A tryptophan on a short helix marked the binding site of the target, an excisionase family DNA binding protein from Pseudonocardiaceae. Every structure and every effect on binding reported here came from computation rather than experiment.

Target sequence: MSLEVLNNSIRDDRVEPEDEPCRTDLPRPIVLTVKEACQVLRISRWTLYDLIRARAIETITIGRSRRIPVSSVSKYIERRLAEDLQ

Starting minibinder sequence: QKKRKRRGITPATIREILDDFLGDIQDEVAEGESSAQEDVIEFIEEILEMIEHGDEEVKRAFKEVLDRMEEALEKLGFEDAVKKVRKVKKKLQ

Folding the sequences together gives this model.
Amino acid sequence: MSLEVLNNSIRDDRVEPEDEPCRTDLPRPIVLTVKEACQVLRISRWTLYDLIRARAIETITIGRSRRIPVSSVSKYIERRLAEDLQ
Amino acid sequence: QKKRKRRGITPATIREILDDFLGDIQDEVAEGESSAQEDVIEFIEEILEMIEHGDEEVKRAFKEVLDRMEEALEKLGFEDAVKKVRKVKKKLQ
């Protein structure tokens, strides 16, 4: 048994984490910040700004803050799904 | 309606996106978001990746834009982000 270590292991597992707390019983937001929209769409912030400038995703301003309605994200996804199914 | 999807990065687009980004960061700071500097550092890493893969026109446009970014970050007191921008600018020298 020339392999002694095994390693109690170190390997691996660490895992996972997404340790952000999940708000399962709280109201869901209906508008997103830019950061949240990037996370939901799983895209870079640069890409999101490019989509906003192209008017592919519409935003609103509340006070001075830019917010992305969840409906704008949904409409974008629906449009891209329709295009990709062709 | 025109769609600007990966059609390429122009100097004007870089400047407009930075203006949008800096405005949003200023609003995060005003709202008390403690992660604003981390968000800036992450965006600078995106910029660095684009610079490493971009052509010479893109690199020249980012050089000018990074000066504006540095000034804005200095006014916000984001010392770690300023150091990061300076490192990126040094790669463009």

The target's tryptophan, W46, lay among R45, Y49, D50 and R53, with R64, S65 and R66 on a nearby loop and strand. The binder's first helix ran across this surface, while its second and third helices also reached W46. Each trial changed binder residues in the baseline, the best design up to that point.

## Trial 1: T13->L/D27->T

On the binder's first helix, T13 had rested against target R53 and D27 against target R64. The predicted effect of the pair on affinity was negligible, and the baseline stayed. L13 met target W46 instead, while T27 touched target R64 and S65 and hydrogen-bonded to the R64 backbone. These positions at either end of the contact strip appeared to accept alternative contacts.

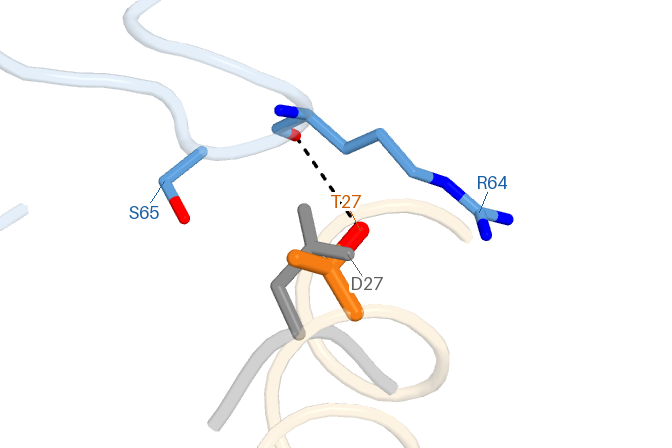
D27->T beside target R64 and S65, with the old side chain gray, the new one orange and target residues blue. The close-ups each come from a single predicted structure, whose polar contacts are dashed; only those that persist from model to model count as bonds in the text.

## Trial 2: I17->W/F21->Q

In the middle of the first helix, I17 had touched target W46, Y49 and D50, and F21 had lain against target R45 and Y49. The modelled effect on binding was strongly unfavorable. No reliable binding arrangement emerged. Tryptophan may have crowded a space suited to isoleucine, and glutamine lacked the ring that had covered target Y49.

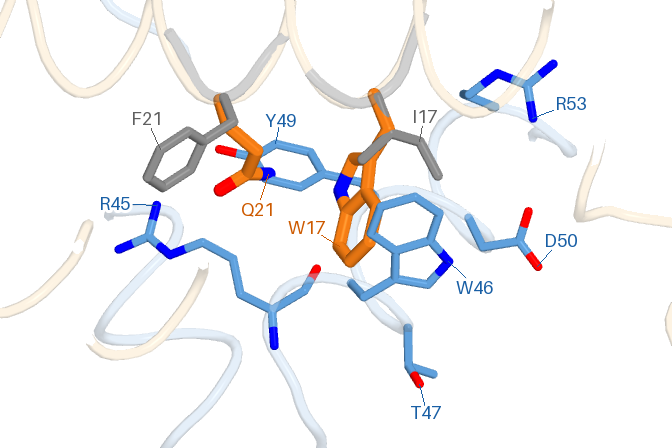
I17->W/F21->Q laid onto the earlier pose, near target R45, W46, Y49, D50 and R53.

## Trial 3: R4->H/D24->M

Binder loop residue R4 had only grazed target A54. D24, on the first helix, had hydrogen-bonded to target Y49 and formed a salt bridge with target R66. Following these changes, the target was expected to be bound far worse than by the baseline. The complex could not be placed with confidence. Methionine cannot replace a carboxylate's polar bonds, making position 24 the likelier cause.

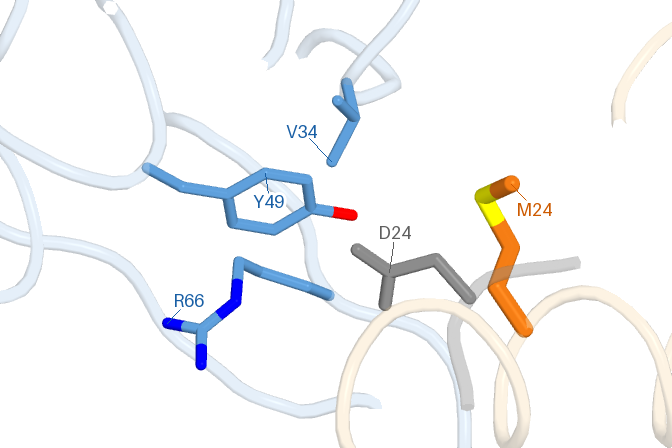
D24->M with target V34, Y49 and R66.

## Trial 4: E28->Q/E31->L

Late in the first helix, E28 had formed a salt bridge with target R45, and E31 a hydrogen bond with target S65. The changes appeared to leave predicted affinity lower. Neither new residue kept a stable contact, and the binder shifted, drawing its F21 off target R45. Removing two negative charges probably reduced attraction to this arginine-rich surface.

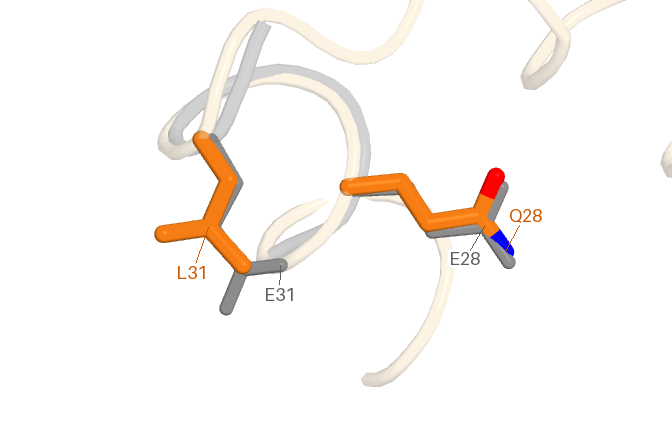
E28->Q/E31->L, with the old binder laid onto the new pose and no target residue close enough to draw.

## Trial 5: I14->F/M50->F

Binder I14 and M50, from the first and second helices, had both lain against target W46. Computed affinity worsened. Both phenylalanines still touched the tryptophan, so the contacts did not explain the decline. Two rigid rings may simply have fitted less well than the aliphatic chains.

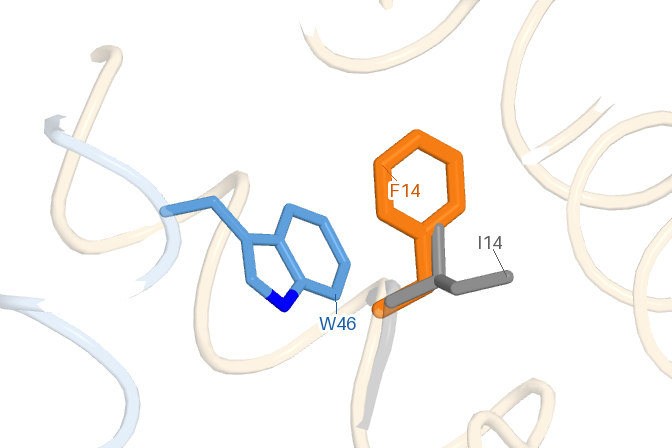
I14->F beside target W46.

## Trial 6: R6->P/L76->M

Neither R6, in the binder's opening loop, nor L76, in its third helix, had made a lasting target contact. The predicted effect on affinity was beneficial, and this variant became the baseline. Neither new residue engaged the target, so any benefit was presumably indirect, perhaps through a stiffer loop or altered packing within the binder.

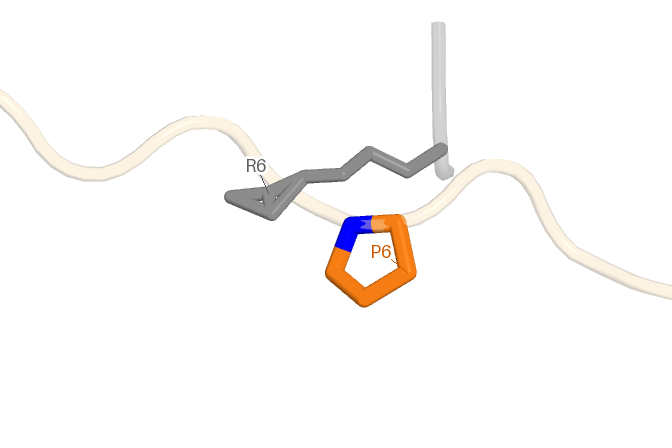
R6->P, with no target residue close enough to draw.

## Trial 7: I14->M/F21->N

Binder I14 had touched target W46, and binder F21 target R45 and Y49. The computed effect on binding was unfavorable. M14 still reached the tryptophan, and N21 hydrogen-bonded to both of the ring's former partners. The binder shifted, however, and its D24 lost the hydrogen bond to target Y49. Small polar contacts seemed a poor substitute for a broad aromatic surface.

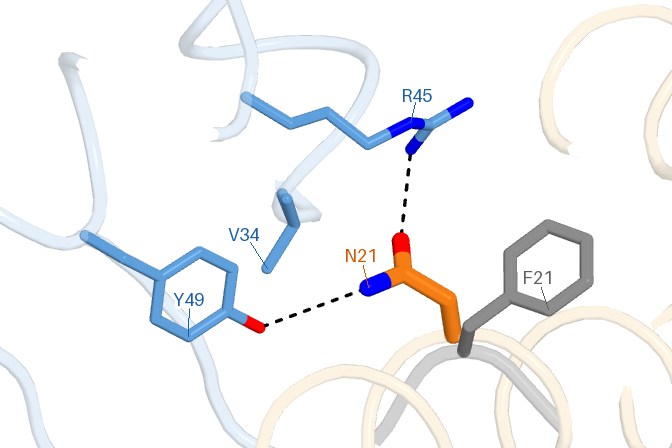
F21->N near target V34, R45 and Y49, with the old binder laid onto the new pose.

## Trial 8: T13->R/I25->L

In this baseline, first-helix residues T13 and I25 had no persistent target contact. With both changed, the target was predicted to be bound less well. R13 formed a salt bridge and a backbone hydrogen bond with target D50, while L25 stayed clear of the target. Binder E16 lost its salt bridge to target R53, which may have offset the gain, although an internal effect of L25 was also possible.

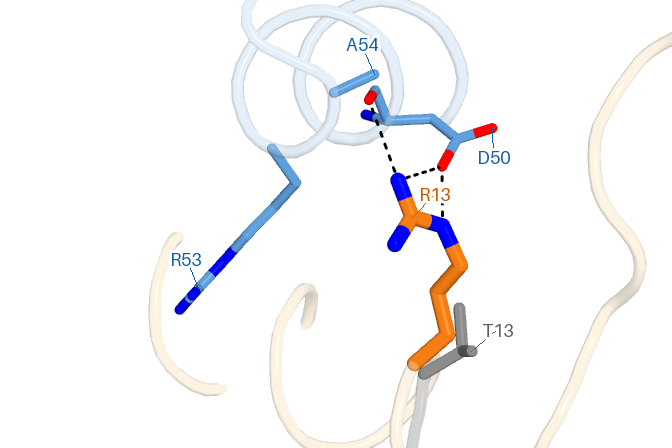
T13->R with target D50, R53 and A54.

## Trial 9: D24->S/E46->V

Binder D24 had bridged target Y49 and R66. Binder E46, on the second helix, had touched target S44 and hydrogen-bonded to the backbone of target R45 and W46. The pair appeared to leave modelled affinity much lower. S24 bonded to target R45 instead, and V46 merely rested against target W46. Exposed backbone amides at the start of a helix suit a carboxylate, so two polar anchors had probably been lost together.

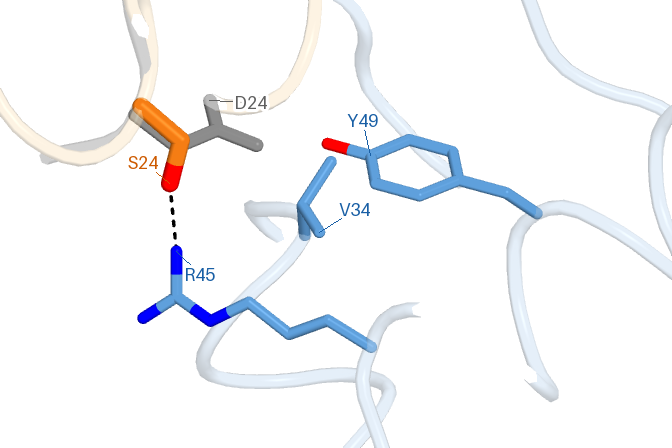
D24->S near target V34, R45 and Y49, with the old binder laid onto the new pose.

## Trial 10: I17->V/M50->G

Binder I17 had contacted target W46, Y49 and D50, and binder M50 had covered part of target W46. Predicted affinity declined. V17 kept both aromatic partners but no longer reached target D50, and G50 made no stable contact. Binder I9 and T13 came against the tryptophan, apparently without making up for the lost bulk. Glycine may also have weakened the second helix.

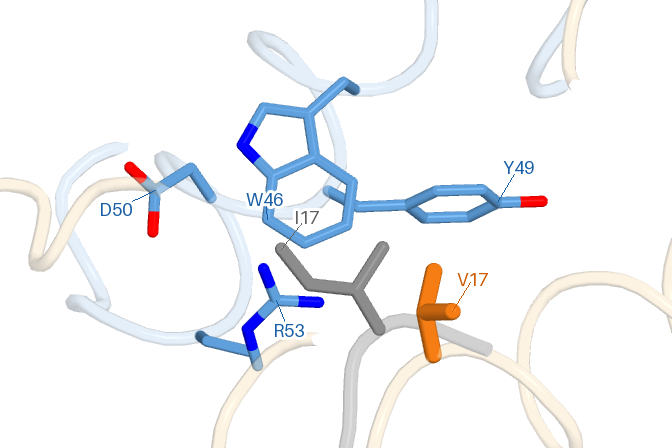
I17->V with target W46, Y49, D50 and R53.

## Trial 11: D24->A/E31->D

Binder D24 had held target Y49 and R66, while binder E31 bonded to target S65 and, in this baseline, paired with target R67. The expected effect on affinity was detrimental. A24 only brushed the tyrosine, and D31 lost both partners. Alanine offered no polar group, and aspartate, though still charged, was probably too short.

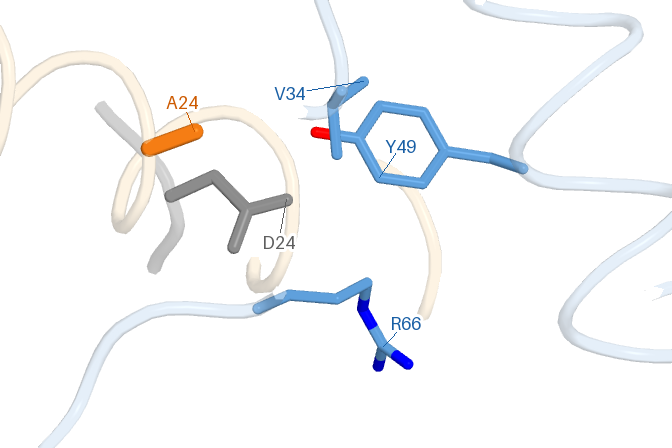
D24->A with target V34, Y49 and R66.

## Trial 12: R4->V/D39->N

Binder R4 had no regular partner on the target, whereas D39, on the second helix, had formed a salt bridge with target K35. The modelled effect on binding was highly unfavorable. V4 remained unengaged and N39 hydrogen-bonded to the lysine, but the binder shifted, separating its I14 from target W46 and its F21 from target Y49. Since asparagine nearly matches aspartate in shape, the missing charge was a plausible cause.

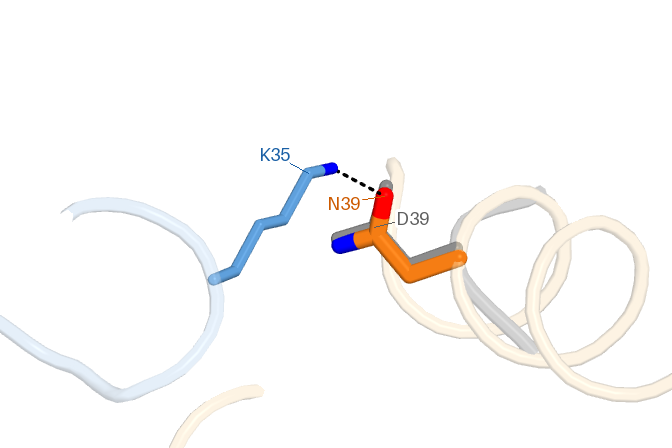
D39->N beside target K35, with the old binder laid onto the new pose.

## Trial 13: R7->K/E28->K

Binder loop residue R7 had formed a salt bridge with target D50, and binder E28 had only skimmed target R45. Following the changes, weaker binding than the baseline's was predicted. K7 scarcely reached the aspartate, K28 found no partner, and the binder moved. Lysine's shorter reach and the charge reversal near target R45 could each have contributed.

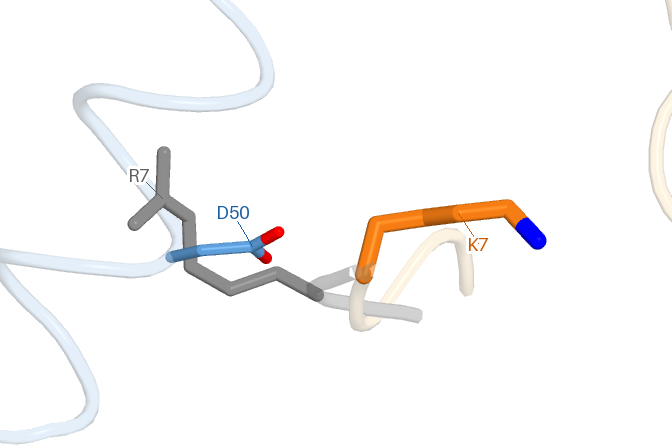
R7->K near target D50, with the old binder laid onto the new pose.

## Trial 14: E16->R/D24->L

On the first helix, E16 had paired with target R53, and D24 with target R66 and Y49. The changes appeared to leave computed affinity far lower. No dependable pose was found. Both salt bridges were ruled out at once, and R16 would probably have faced a like charge.

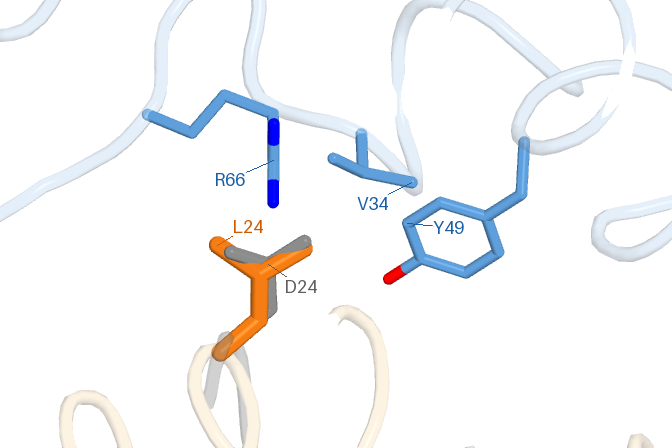
D24->L laid onto the earlier pose, near target V34, Y49 and R66.

## Trial 15: F21->N/D39->S

Binder F21 had covered target R45 and Y49, and binder D39 had paired with target K35. Predicted affinity worsened sharply. N21 hydrogen-bonded to target R45 and S39 to target K35, but the binder shifted and its D24 lost both target Y49 and R66. The fall exceeded that in trial 7, which also contained N21, again suggesting a role for the charge at position 39.

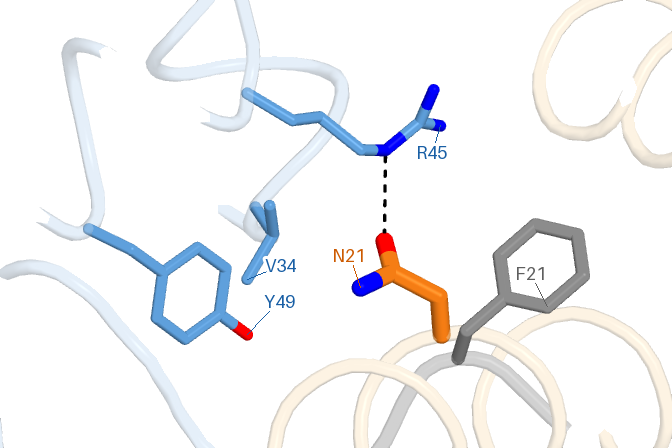
F21->N close to target V34, R45 and Y49, with the old binder laid onto the new pose.

## Trial 16: I14->V/E46->D

Binder I14 had touched target W46, while binder E46 had bonded to the backbone of target R45 and W46. The computed effect on affinity was detrimental. V14 retained its contact, but D46 made only glancing contact with target S44 and R45. Charge alone seemed insufficient, as the shorter side chain no longer made the backbone bonds.

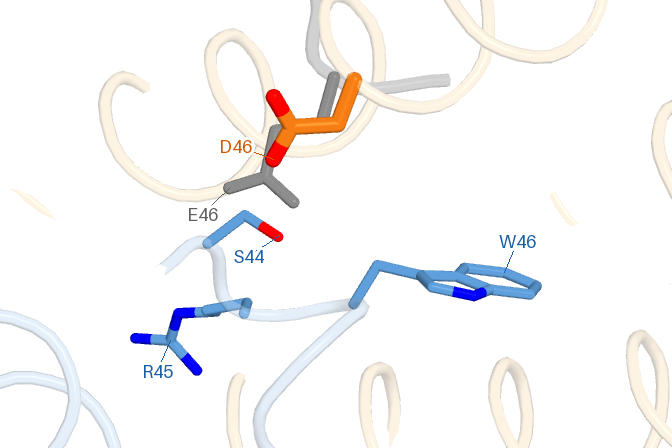
E46->D with target S44, R45 and W46.

## Trial 17: F21->L/E31->R

Binder F21 had lain against target R45 and Y49, and binder E31 had engaged target S65 and R67. The predicted effect on binding was markedly unfavorable. L21 hardly reached target R45, R31 had no lasting partner, and the pose changed. Leucine may have been too small to replace the ring, while arginine may have been repelled by target R67.

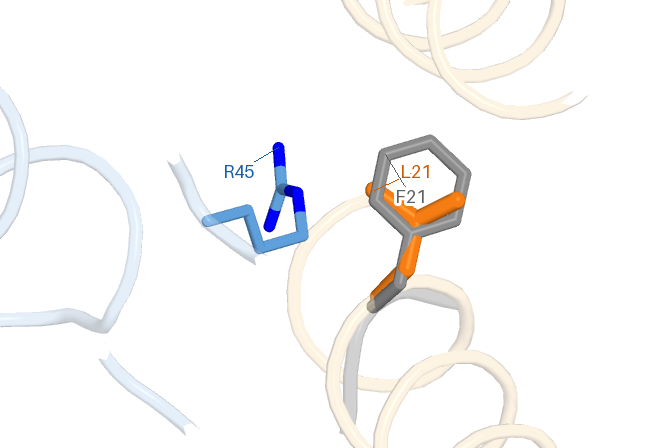
F21->L near target R45, with the old binder laid onto the new pose.

## Trial 18: T13->R/D20->L

Binder T13 had been disengaged, while D20, two turns along the helix, had touched target Y49 and formed a salt bridge with target R66. Following the changes, the target was expected to be bound better, and this variant became the baseline. L20 lay against target Y49 and R53. R13 paired with target D50 and touched target R53 despite their like charges. Binder D39 switched from target K35 to R45, and binder I47 met target W46.

Leucine plausibly suited the tyrosine ring and the arginine's aliphatic stem, while binder D24 still satisfied target R66. R13 had accompanied a decline in trial 8, so L20 or the combination may have been responsible, but neither change was tested alone.

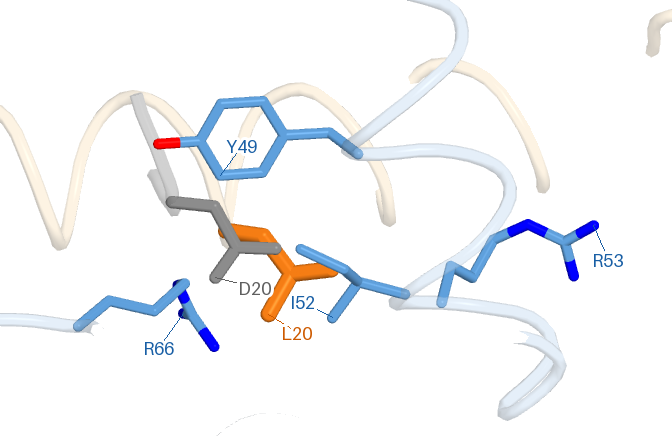
D20->L with target Y49, I52, R53 and R66.

## Trial 19: K63->R/K75->R

Neither of these lysines on the binder's third helix had made a sustained target contact. The changes appeared to leave predicted affinity about where it was, and the baseline stayed. The arginines likewise did not engage the target, and preserving charge away from the interface probably altered little.

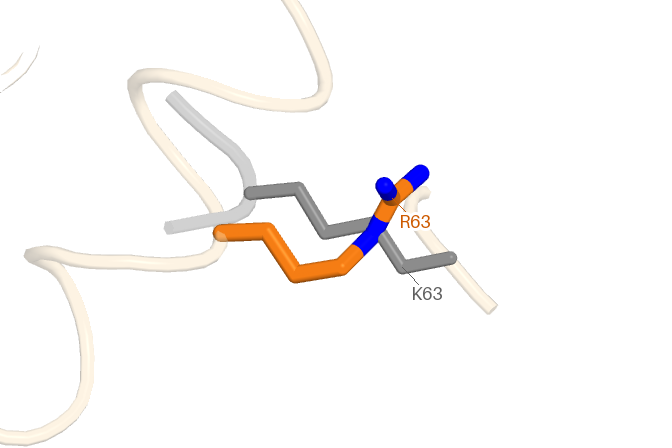
K63->R, with no target residue close enough to draw.

## The final design and the site's preferences

The best design was that of trial 18, carrying R6->P/T13->R/D20->L/L76->M. It was predicted to bind better than the starting design, with a confidently modelled interface.

Final sequence: QKKRKPRGITPARIREILDLFLGDIQDEVAEGESSAQEDVIEFIEEILEMIEHGDEEVKRAFKEVLDRMEEALEKMGFEDAVKKVRKVKKKLQ

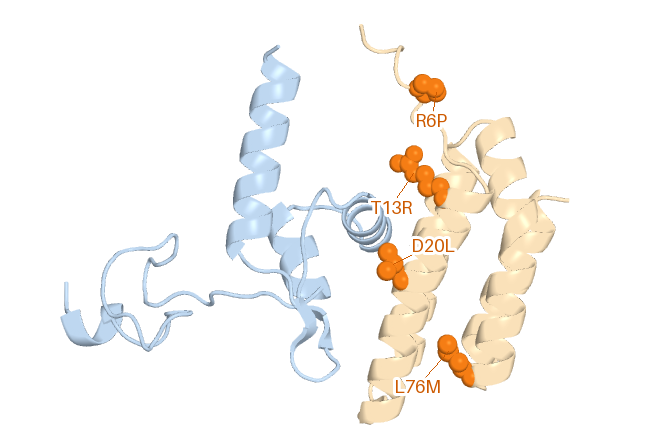
The whole final complex, with the target pale blue, the binder pale orange and side chains that differ from the start as orange spheres.

Because changes came in pairs, preferences at single positions remained inferences. The predictions favored a nonpolar enclosure for target W46, built from binder I14, I17, F43, I47, M50 and F62. They also favored an aromatic ring at binder position 21, against target R45 and Y49. Leucine at binder position 20 extended this packing when combined with arginine at 13, which reached target D50.

Around that center, the predictions favored acids: binder D24 for target Y49 and R66, binder E46 for the backbone of target R45 and W46, binder D39 for target K35 or R45, and binder E16 for target R53. They disfavored designs that neutralized or reversed these charges, shortened the binder's glutamates at 31 or 46, replaced its F21, or enlarged or trimmed the side chains around the target's tryptophan.